Side-chain replacements in a nanobody against a bacterial thioesterase domain

A protein surface that mixes hydrophobic and charged side chains poses a double problem. A binder must cover the nonpolar groups closely, yet offer partners to the polar groups it takes out of water. The site considered here, on a thioesterase domain-containing protein from Alphaproteobacteria, was such a surface, built mainly of strands and loops. All structures described below were computed models of the complex, and all binding outcomes were predicted from them rather than measured.

The target sequence was: MSDAAEIRMDAGALNAFLHRAFPEVDPEQMPQVLEVEAGRALLKLPYASRQLRPGGVISGPTMMSLADTAAYAMILARIGEVALSVTTSLNIHFLRGCKPGDLYAEATLLKLGRRIATVDVLMWTQGRERAAAKATVAYAIP

The starting nanobody sequence was: EVQLVESGGGVVQPGGSLRLSCVASRIDVSRLVIAWYRQTPGNQRDWLAYITRRDYLDYADSVKGRFTVSRDNAKNTVYLQMNSLRPEDTALYYCRDIYHTYWGQGTLVTVSS

Modelled complex:
């Protein structure tokens, strides 16, 4: 039995929802959902030079925003289009300078409770084994 | 450790076609998320296309409609079919497992009249 059997929203549905829910975000800057499984989602933030901080690495705020979106996508993949789910905490560790490039985020569902979901997000440009940041994100589900 | 080897590059006229190959070793290519990139001297690698484990495909706007990605699990290979080639497509082409730090040597495509 594939993980797809327990998915309420696939990658296409999630991408369509994100574009509708955040209409002020430049489409070329919108994170893209590439892959969805029951416990895991893969996203990409296309590289743009405006993401850089002094020193030529991708900024902390850029990675924090992607971590939050990746967690949201992971949760909605499981529970459906519950747009009013909101972040209650985000803890992030910056592991190394994030070299310029497309920024991948892998969300892993840690716990899906009735009221609270918790997701780990690992982010990299140079491969998962050289991850730039790791976040743990909690969402309240209405 | 996963290794991906690019091949199939060469010289082609504008409007021509080439098919690049990305051959995987030590793991089934069906278990990988493969992206194609290209690079010109002095520039960063530009993303072109994905194929995911569930055959989700996406393309950069600059190549959409001209380039097609496919996978042949029996040959453990991902292909990049490039049609209607233009001089600006001249570059070193790479395939990459996006989970891995590895970059191969690439395969050179030259589009010239």
């Amino acid at each position: 039995m594939s993980d797809a059997a327990e998915i309420r929203m696939d990658a296409g549905a999630l991408n369509a929802f994100l574009h509708r829910a955040f209409p002020e975000v430049d489409p070329e800057q919108m994170p893209q959902v590439l892959e969805v499984e029951a416990g895991r989602a893969l996203l990409k933030l296309p590289y743009a030079s405006r993401q850089l901080r002094p020193g030529g690495v991708i900024s902390g705020p850029t990675m924090m925003s992607l971590a939050d979106t990746a967690a949201y996508a992971m949760i909605l993949a499981r529970i459906g289009e519950v747009a009013l789910s909101v972040t209650t905490s985000l803890n992030i560790h910056f592991l190394r300078g994030c070299k310029p490039g497309d920024l991948y985020a892998e969300a892993t569902l840690l716990k899906l409770g009735r009221r609270i979901a918790t997701v780990d997000v690992l982010m990299w440009t140079q491969g998962r084994e050289r991850a730039a940041a790791k976040a743990t994100v909690a969402y309240a589900i209405p | 450790e996963v290794q991906l080897v690019e091949s199939g590059g060469g010289v082609v006229q504008p409007g021509g076609s080439l098919r690049l190959s990305c051959v995987a070793s030590r793991i089934d290519v069906s278990r990988l998320v493969i992206a194609w990139y290209r690079q010109t001297p002095g520039n960063q690698r530009d993303w072109l296309a994905y194929i995911t484990r569930r055959d989700y495909l996406d393309y950069a706007d600059s190549v959409k409609g001209r380039f097609t990605v496919s996978r042949d699990n029996a040959k453990n290979t991902v292909y990049l079919q490039m049609n209607s080639l233009r001089p600006e497509d001249t570059a070193l082409y790479y395939c990459r497992d996006i989970y891995h730090t590895y970059w191969g040597q690439g395969t050179l495509v030259t589009v010239s009249s």

Residues were numbered sequentially along each chain, not by an antibody scheme. Each step made one or two replacements in the template, meaning the best design up to that point.

The first step introduced Ile98Phe in CDR3, and the nanobody became a far weaker predicted binder. Ile98 had rested against target Leu42, Tyr104 and Trp124, with its backbone hydrogen-bonded to Trp124. The variant could not be placed reliably on the target, which suggested that a rigid ring did not fit this hydrophobic patch.

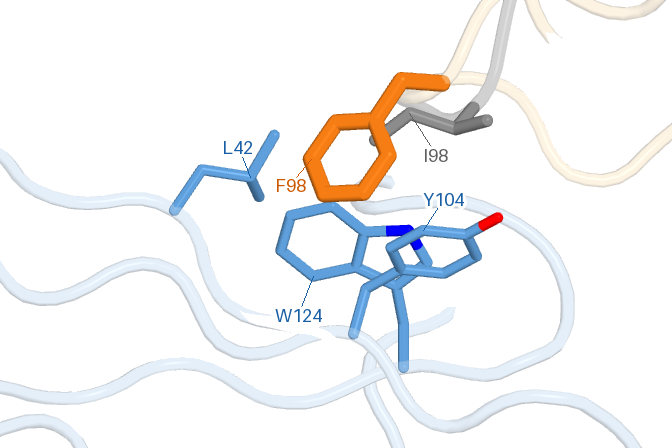
Ile98Phe laid onto the earlier pose, with the old side chain gray, the new one orange, and target Leu42, Tyr104 and Trp124 blue. Throughout, dashed lines are the polar contacts of just the one model drawn; a bond that most other predictions lack is treated as absent in the text.

Ile98Val left the predicted hold on the target tighter. Valine, one carbon smaller, kept the contact with target Tyr104 and the backbone bond to Trp124 but no longer packed against Leu42 or Trp124. Binder Tyr50 also lost target Lys44, and binder Tyr99 lost target Glu106. These losses did not explain the gain, although valine may have fitted with less strain. This variant became the template.

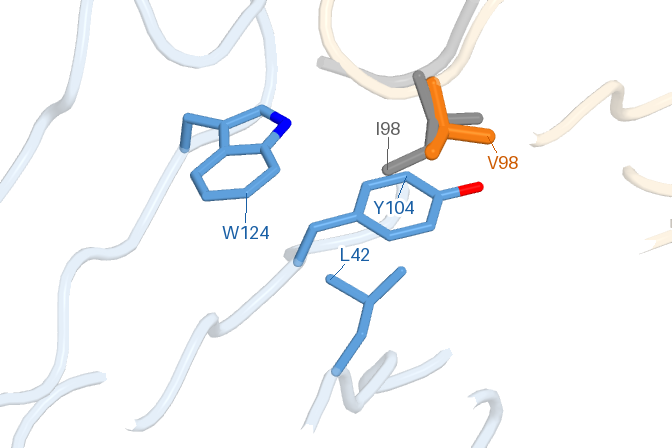
Ile98Val beside target Leu42, Tyr104 and Trp124.

Modelling placed Arg53Phe, in CDR2, far below the template. Arg53 had formed a salt bridge and a backbone hydrogen bond with target Glu35, despite lying near the positive target Arg40. With phenylalanine no dependable binding mode emerged, so the charge pair probably outweighed that repulsion.

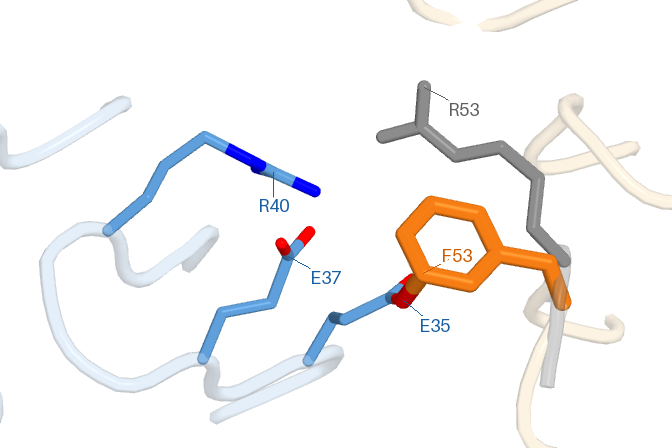
Arg53Phe beside target Glu35, Glu37 and Arg40.

The predicted affinity of the Tyr99Thr variant decreased. In CDR3, Tyr99 had hydrogen-bonded to target Arg40 and lain against Leu42, Trp124 and Arg128. Threonine kept the latter two contacts and a main-chain bond to Arg128, but was apparently too short to reach either Arg40 or Leu42. A new salt bridge from binder Arg53 to target Glu37 did not compensate.

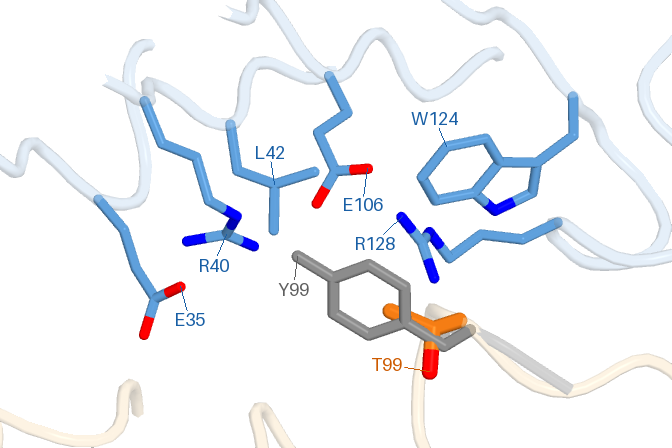
Tyr99Thr beside target Arg40, Leu42, Trp124 and Arg128.

For Tyr99Met, the predicted outcome was essentially no change in affinity. Methionine also gave up the hydrogen bond to target Arg40, but it preserved the packing on Leu42, Trp124 and Arg128. Its long, flexible chain seemed an adequate substitute for the ring, and the template stayed as it was.

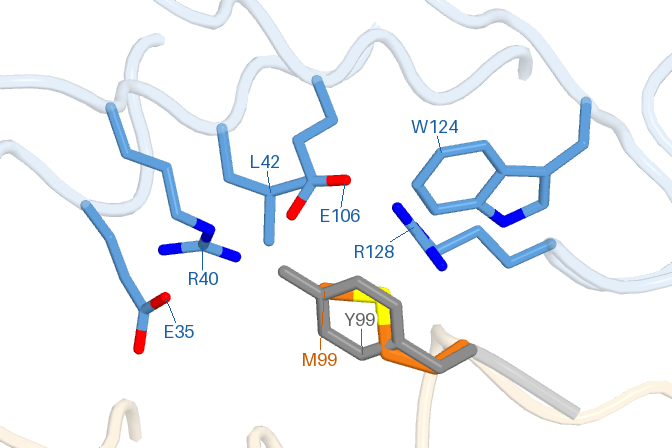
Tyr99Met beside target Arg40, Leu42, Trp124 and Arg128.

Once Arg54Ser was introduced in CDR2, the nanobody was predicted to bind neither more tightly nor more weakly. Arg54 had only grazed target Val36 and Glu37, and serine made no lasting contact. Binder Thr101 lost its contact with target Gly127 at no evident cost. Arg54 was retained, though it appeared to contribute little.

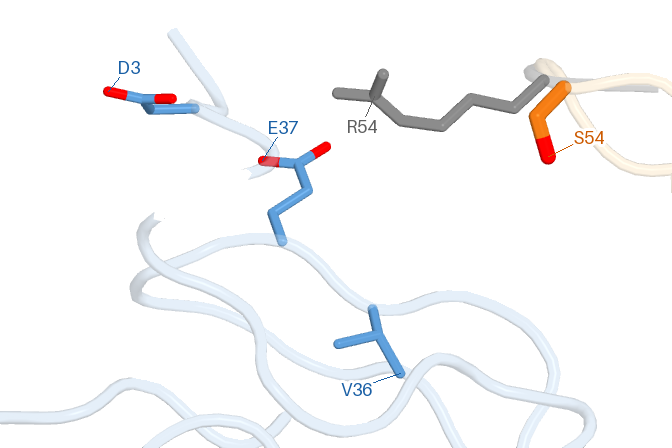
Arg54Ser beside target Asp3, Val36 and Glu37.

Thr52Ser and Val98His together left the computed hold far looser. Thr52, in CDR2, had lain against target Leu34 and Glu35, and Val98 against target Tyr104, but the variant had no reliable placement. Losing a methyl group at 52 or pressing a polar ring into the patch at 98 could each have been responsible.

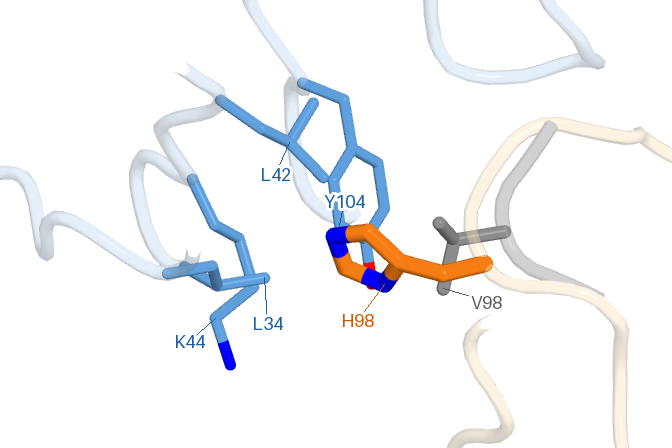
Val98His laid onto the earlier pose, beside target Leu34, Leu42, Lys44 and Tyr104.

Modelling placed the pair Asp58Asn and Tyr99Glu far above the template. Glu99 formed a salt bridge with target Arg40 where tyrosine had made a hydrogen bond. It lost target Leu42 but kept its contacts with Trp124 and Arg128. The new charge pair plausibly outweighed the nearness of the acidic target Glu35 and Glu106. In CDR2, Asn58 brushed target Gln32, whereas Asp58 had had no steady partner. Neither replacement was tested alone, and both were carried forward.

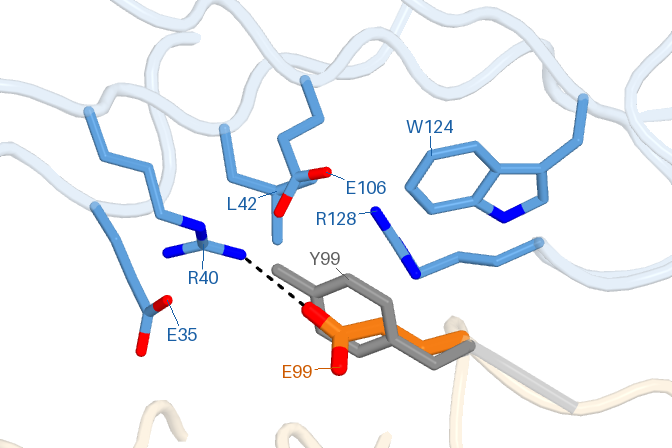
Tyr99Glu beside target Glu35, Arg40, Glu106, Trp124 and Arg128.

The predicted affinity of the variant carrying Arg54Lys and Val98Gln decreased sharply, and no convincing complex was obtained. Arg54 had made no lasting contact in this template, and lysine conserved its charge. The likelier cause, though not isolated, was the longer, polar glutamine where valine had met target Tyr104.

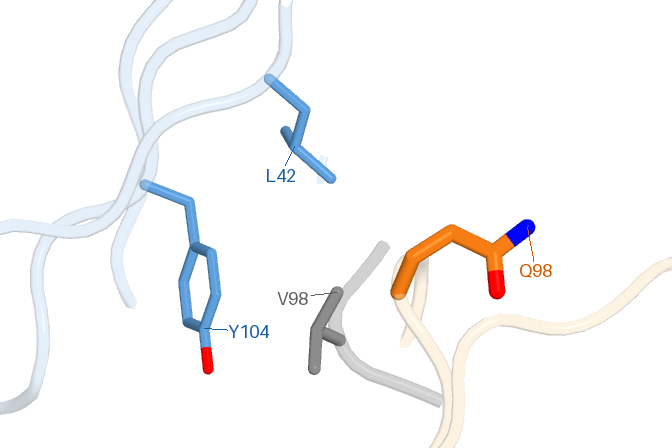
Val98Gln laid onto the earlier pose, beside target Leu42 and Tyr104.

For Tyr56Ile in CDR2, the prediction was about the same affinity. Both side chains only skimmed target Leu34, so exchanging an aromatic group for an aliphatic one apparently mattered little. The replacement was not adopted.

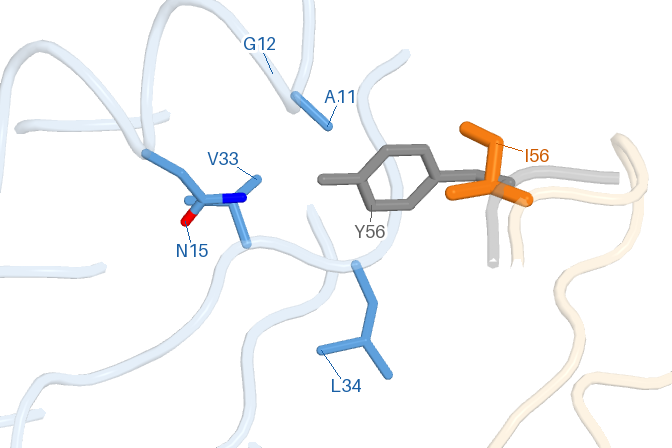
Tyr56Ile beside target Ala11, Asn15, Val33 and Leu34.

Once Val33Pro was introduced in CDR1, the nanobody became a much weaker predicted binder, with no settled position on the target. Binder Val33 had packed against target Glu35 and Leu42. Proline restricts the backbone and removes its amide hydrogen, so it may have disturbed both this packing and the local fold.

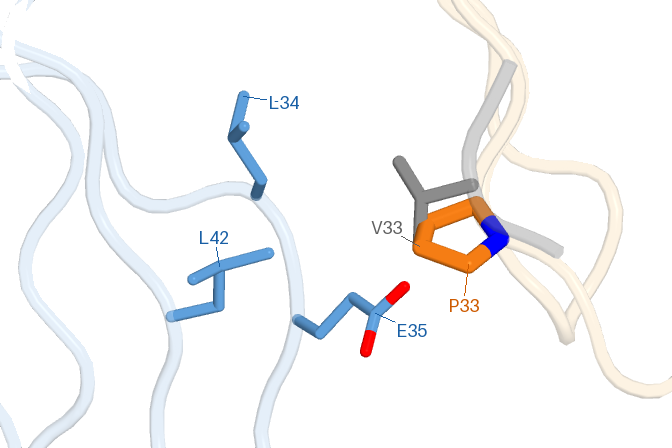
Val33Pro beside target Leu34, Glu35 and Leu42.

Val98Phe with His100Asn left the expected hold far looser, and the geometry of the complex became uncertain. His100, in CDR3, had lightly touched target Gln126, Gly127 and Glu129, while Val98 had engaged target Tyr104 and Trp124. The first step pointed to phenylalanine as the cause, although a cost from Asn100 could not be excluded.

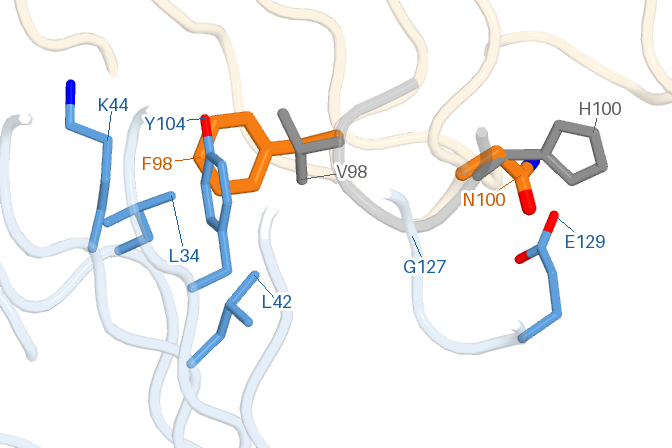
Val98Phe and His100Asn laid onto the earlier pose, beside target Leu42, Tyr104, Gly127 and Glu129.

The calculation ranked Thr101Leu, in CDR3, below the template. Leucine still lay along target loop residues Gln126, Glu129 and Arg130 and kept a backbone bond to Glu129. However, threonine's side-chain hydrogen bond to Glu129 and its main-chain bond to Gln126 disappeared, and leucine seemingly offered too little in exchange.

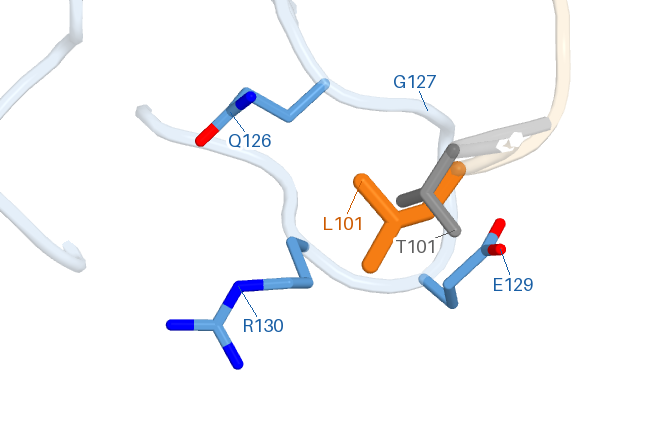
Thr101Leu beside target Gln126, Gly127, Glu129 and Arg130.

The predicted affinity of the Tyr56Asn variant increased. Where tyrosine had scarcely reached target Leu34, asparagine hydrogen-bonded to that residue's backbone. The isoleucine side chain could not have made this bond, which may explain their different outcomes. Elsewhere, binder Asp61 met target Glu28, and binder Glu99 gained a salt bridge to target Arg128. Asn56 entered the template.

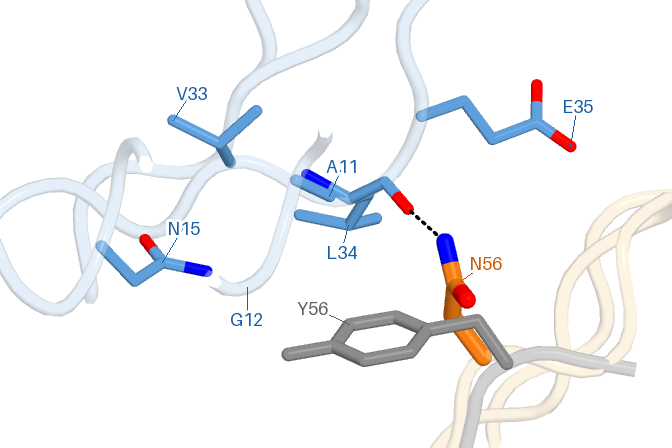
Tyr56Asn beside target Asn15, Val33, Leu34 and Glu35.

For Val98Phe on its own, the predicted outcome was a large loss of affinity. Valine had rested on target Tyr104 with its backbone bonded to target Trp124, whereas the phenylalanine variant found no trustworthy fit. The ring was therefore harmful even without Asn100, presumably because of its bulk.

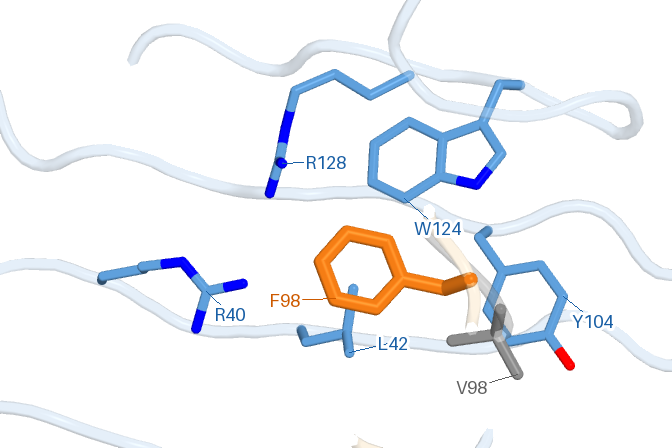
Val98Phe laid onto the earlier pose, beside target Arg40, Leu42, Tyr104, Trp124 and Arg128.

Once Ala35Val and Thr101Tyr were introduced together, the nanobody became a tighter predicted binder. In CDR1, Val35 made only marginal contact with target Tyr104, as alanine had. Tyr101 lay against target Gln126 and Arg130 and kept the backbone bond to Glu129, but lost the packing on Glu129 and the same hydrogen bonds as leucine. Binder framework residues Gln44 and Trp47 gained contacts with target Tyr47 and Gln32, respectively, while binder Glu99 lost its bridge to target Arg128. The ring's broad face or the added framework packing may have repaid these losses, but the two replacements' shares could not be separated. Both were kept.

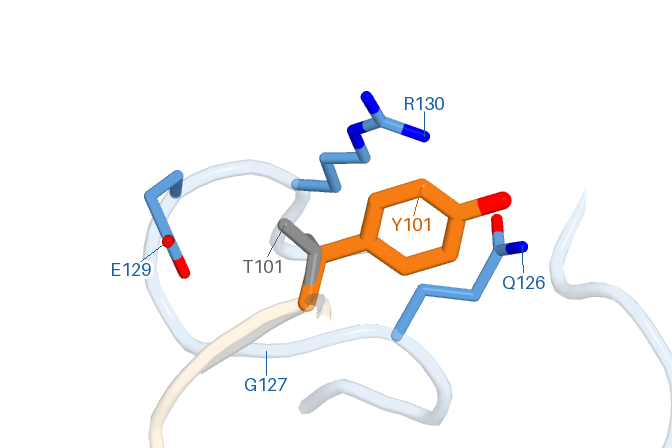
Thr101Tyr beside target Gln126, Gly127, Glu129 and Arg130.

Val98Leu left the predicted hold far looser. Valine's contacts with target Tyr104 and Trp124 gave way to a complex that could not be modelled with confidence. Leucine is also hydrophobic, but it is longer and branches farther from the backbone, so this position appeared to select for size and shape as well as nonpolar character.

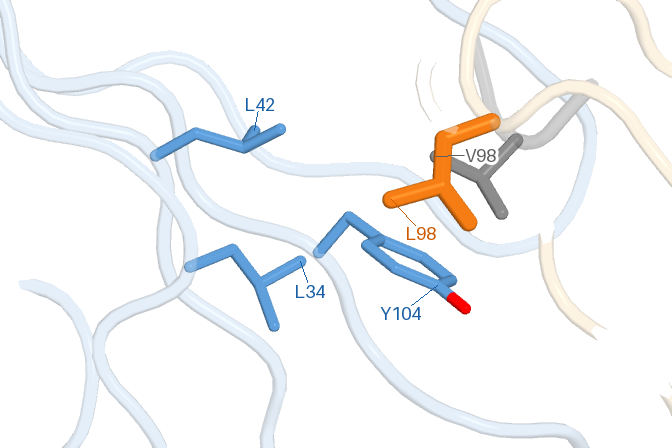
Val98Leu laid onto the earlier pose, beside target Leu34, Leu42 and Tyr104.

The best design of the series carried Ala35Val, Tyr56Asn, Asp58Asn, Ile98Val, Tyr99Glu and Thr101Tyr. It was predicted to bind far better than the starting nanobody, and its interface was modelled with confidence.

Its sequence was: EVQLVESGGGVVQPGGSLRLSCVASRIDVSRLVIVWYRQTPGNQRDWLAYITRRDNLNYADSVKGRFTVSRDNAKNTVYLQMNSLRPEDTALYYCRDVEHYYWGQGTLVTVSS

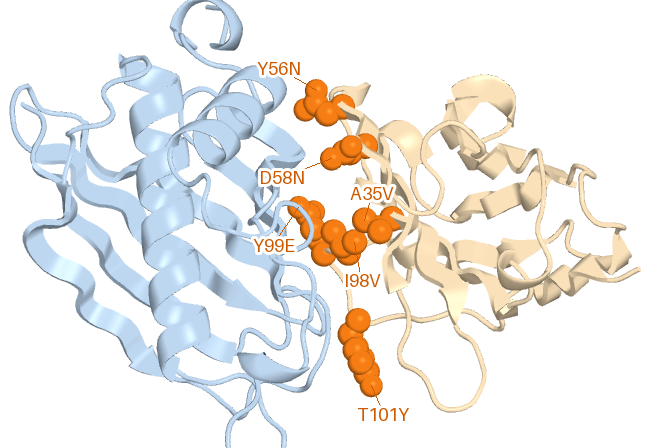
The whole final complex, with the target pale blue, the binder pale orange, and the side chains that differed from the start as orange spheres.

The predictions favored a close hydrophobic fit surrounded by matched polar groups. At binder position 98, against target Tyr104 and Trp124, they preferred a small, beta-branched side chain: valine surpassed isoleucine, and every variant with phenylalanine, leucine, histidine or glutamine there fared far worse. They favored arginine at 53 to pair with target Glu35, and at 99 a side chain long enough to reach target Arg40 or Leu42, with glutamate ranking highest in the company of Asn58. Asparagine at 56 offered a hydrogen bond to the backbone of target Leu34. At 101, along the target loop from Gln126 to Arg130, threonine was preferred to leucine, and tyrosine together with Val35 did better still.

Binder Val33, Tyr37, Gln44, Trp47, Tyr50, Thr52 and Arg96 supported the modelled interface, although most were never varied, while position 54 seemed to matter little. The predictions argued against proline at 33, trading the charge at 53 for an aromatic ring, shortening 99 to threonine and, most consistently, placing a bulky or polar side chain at 98.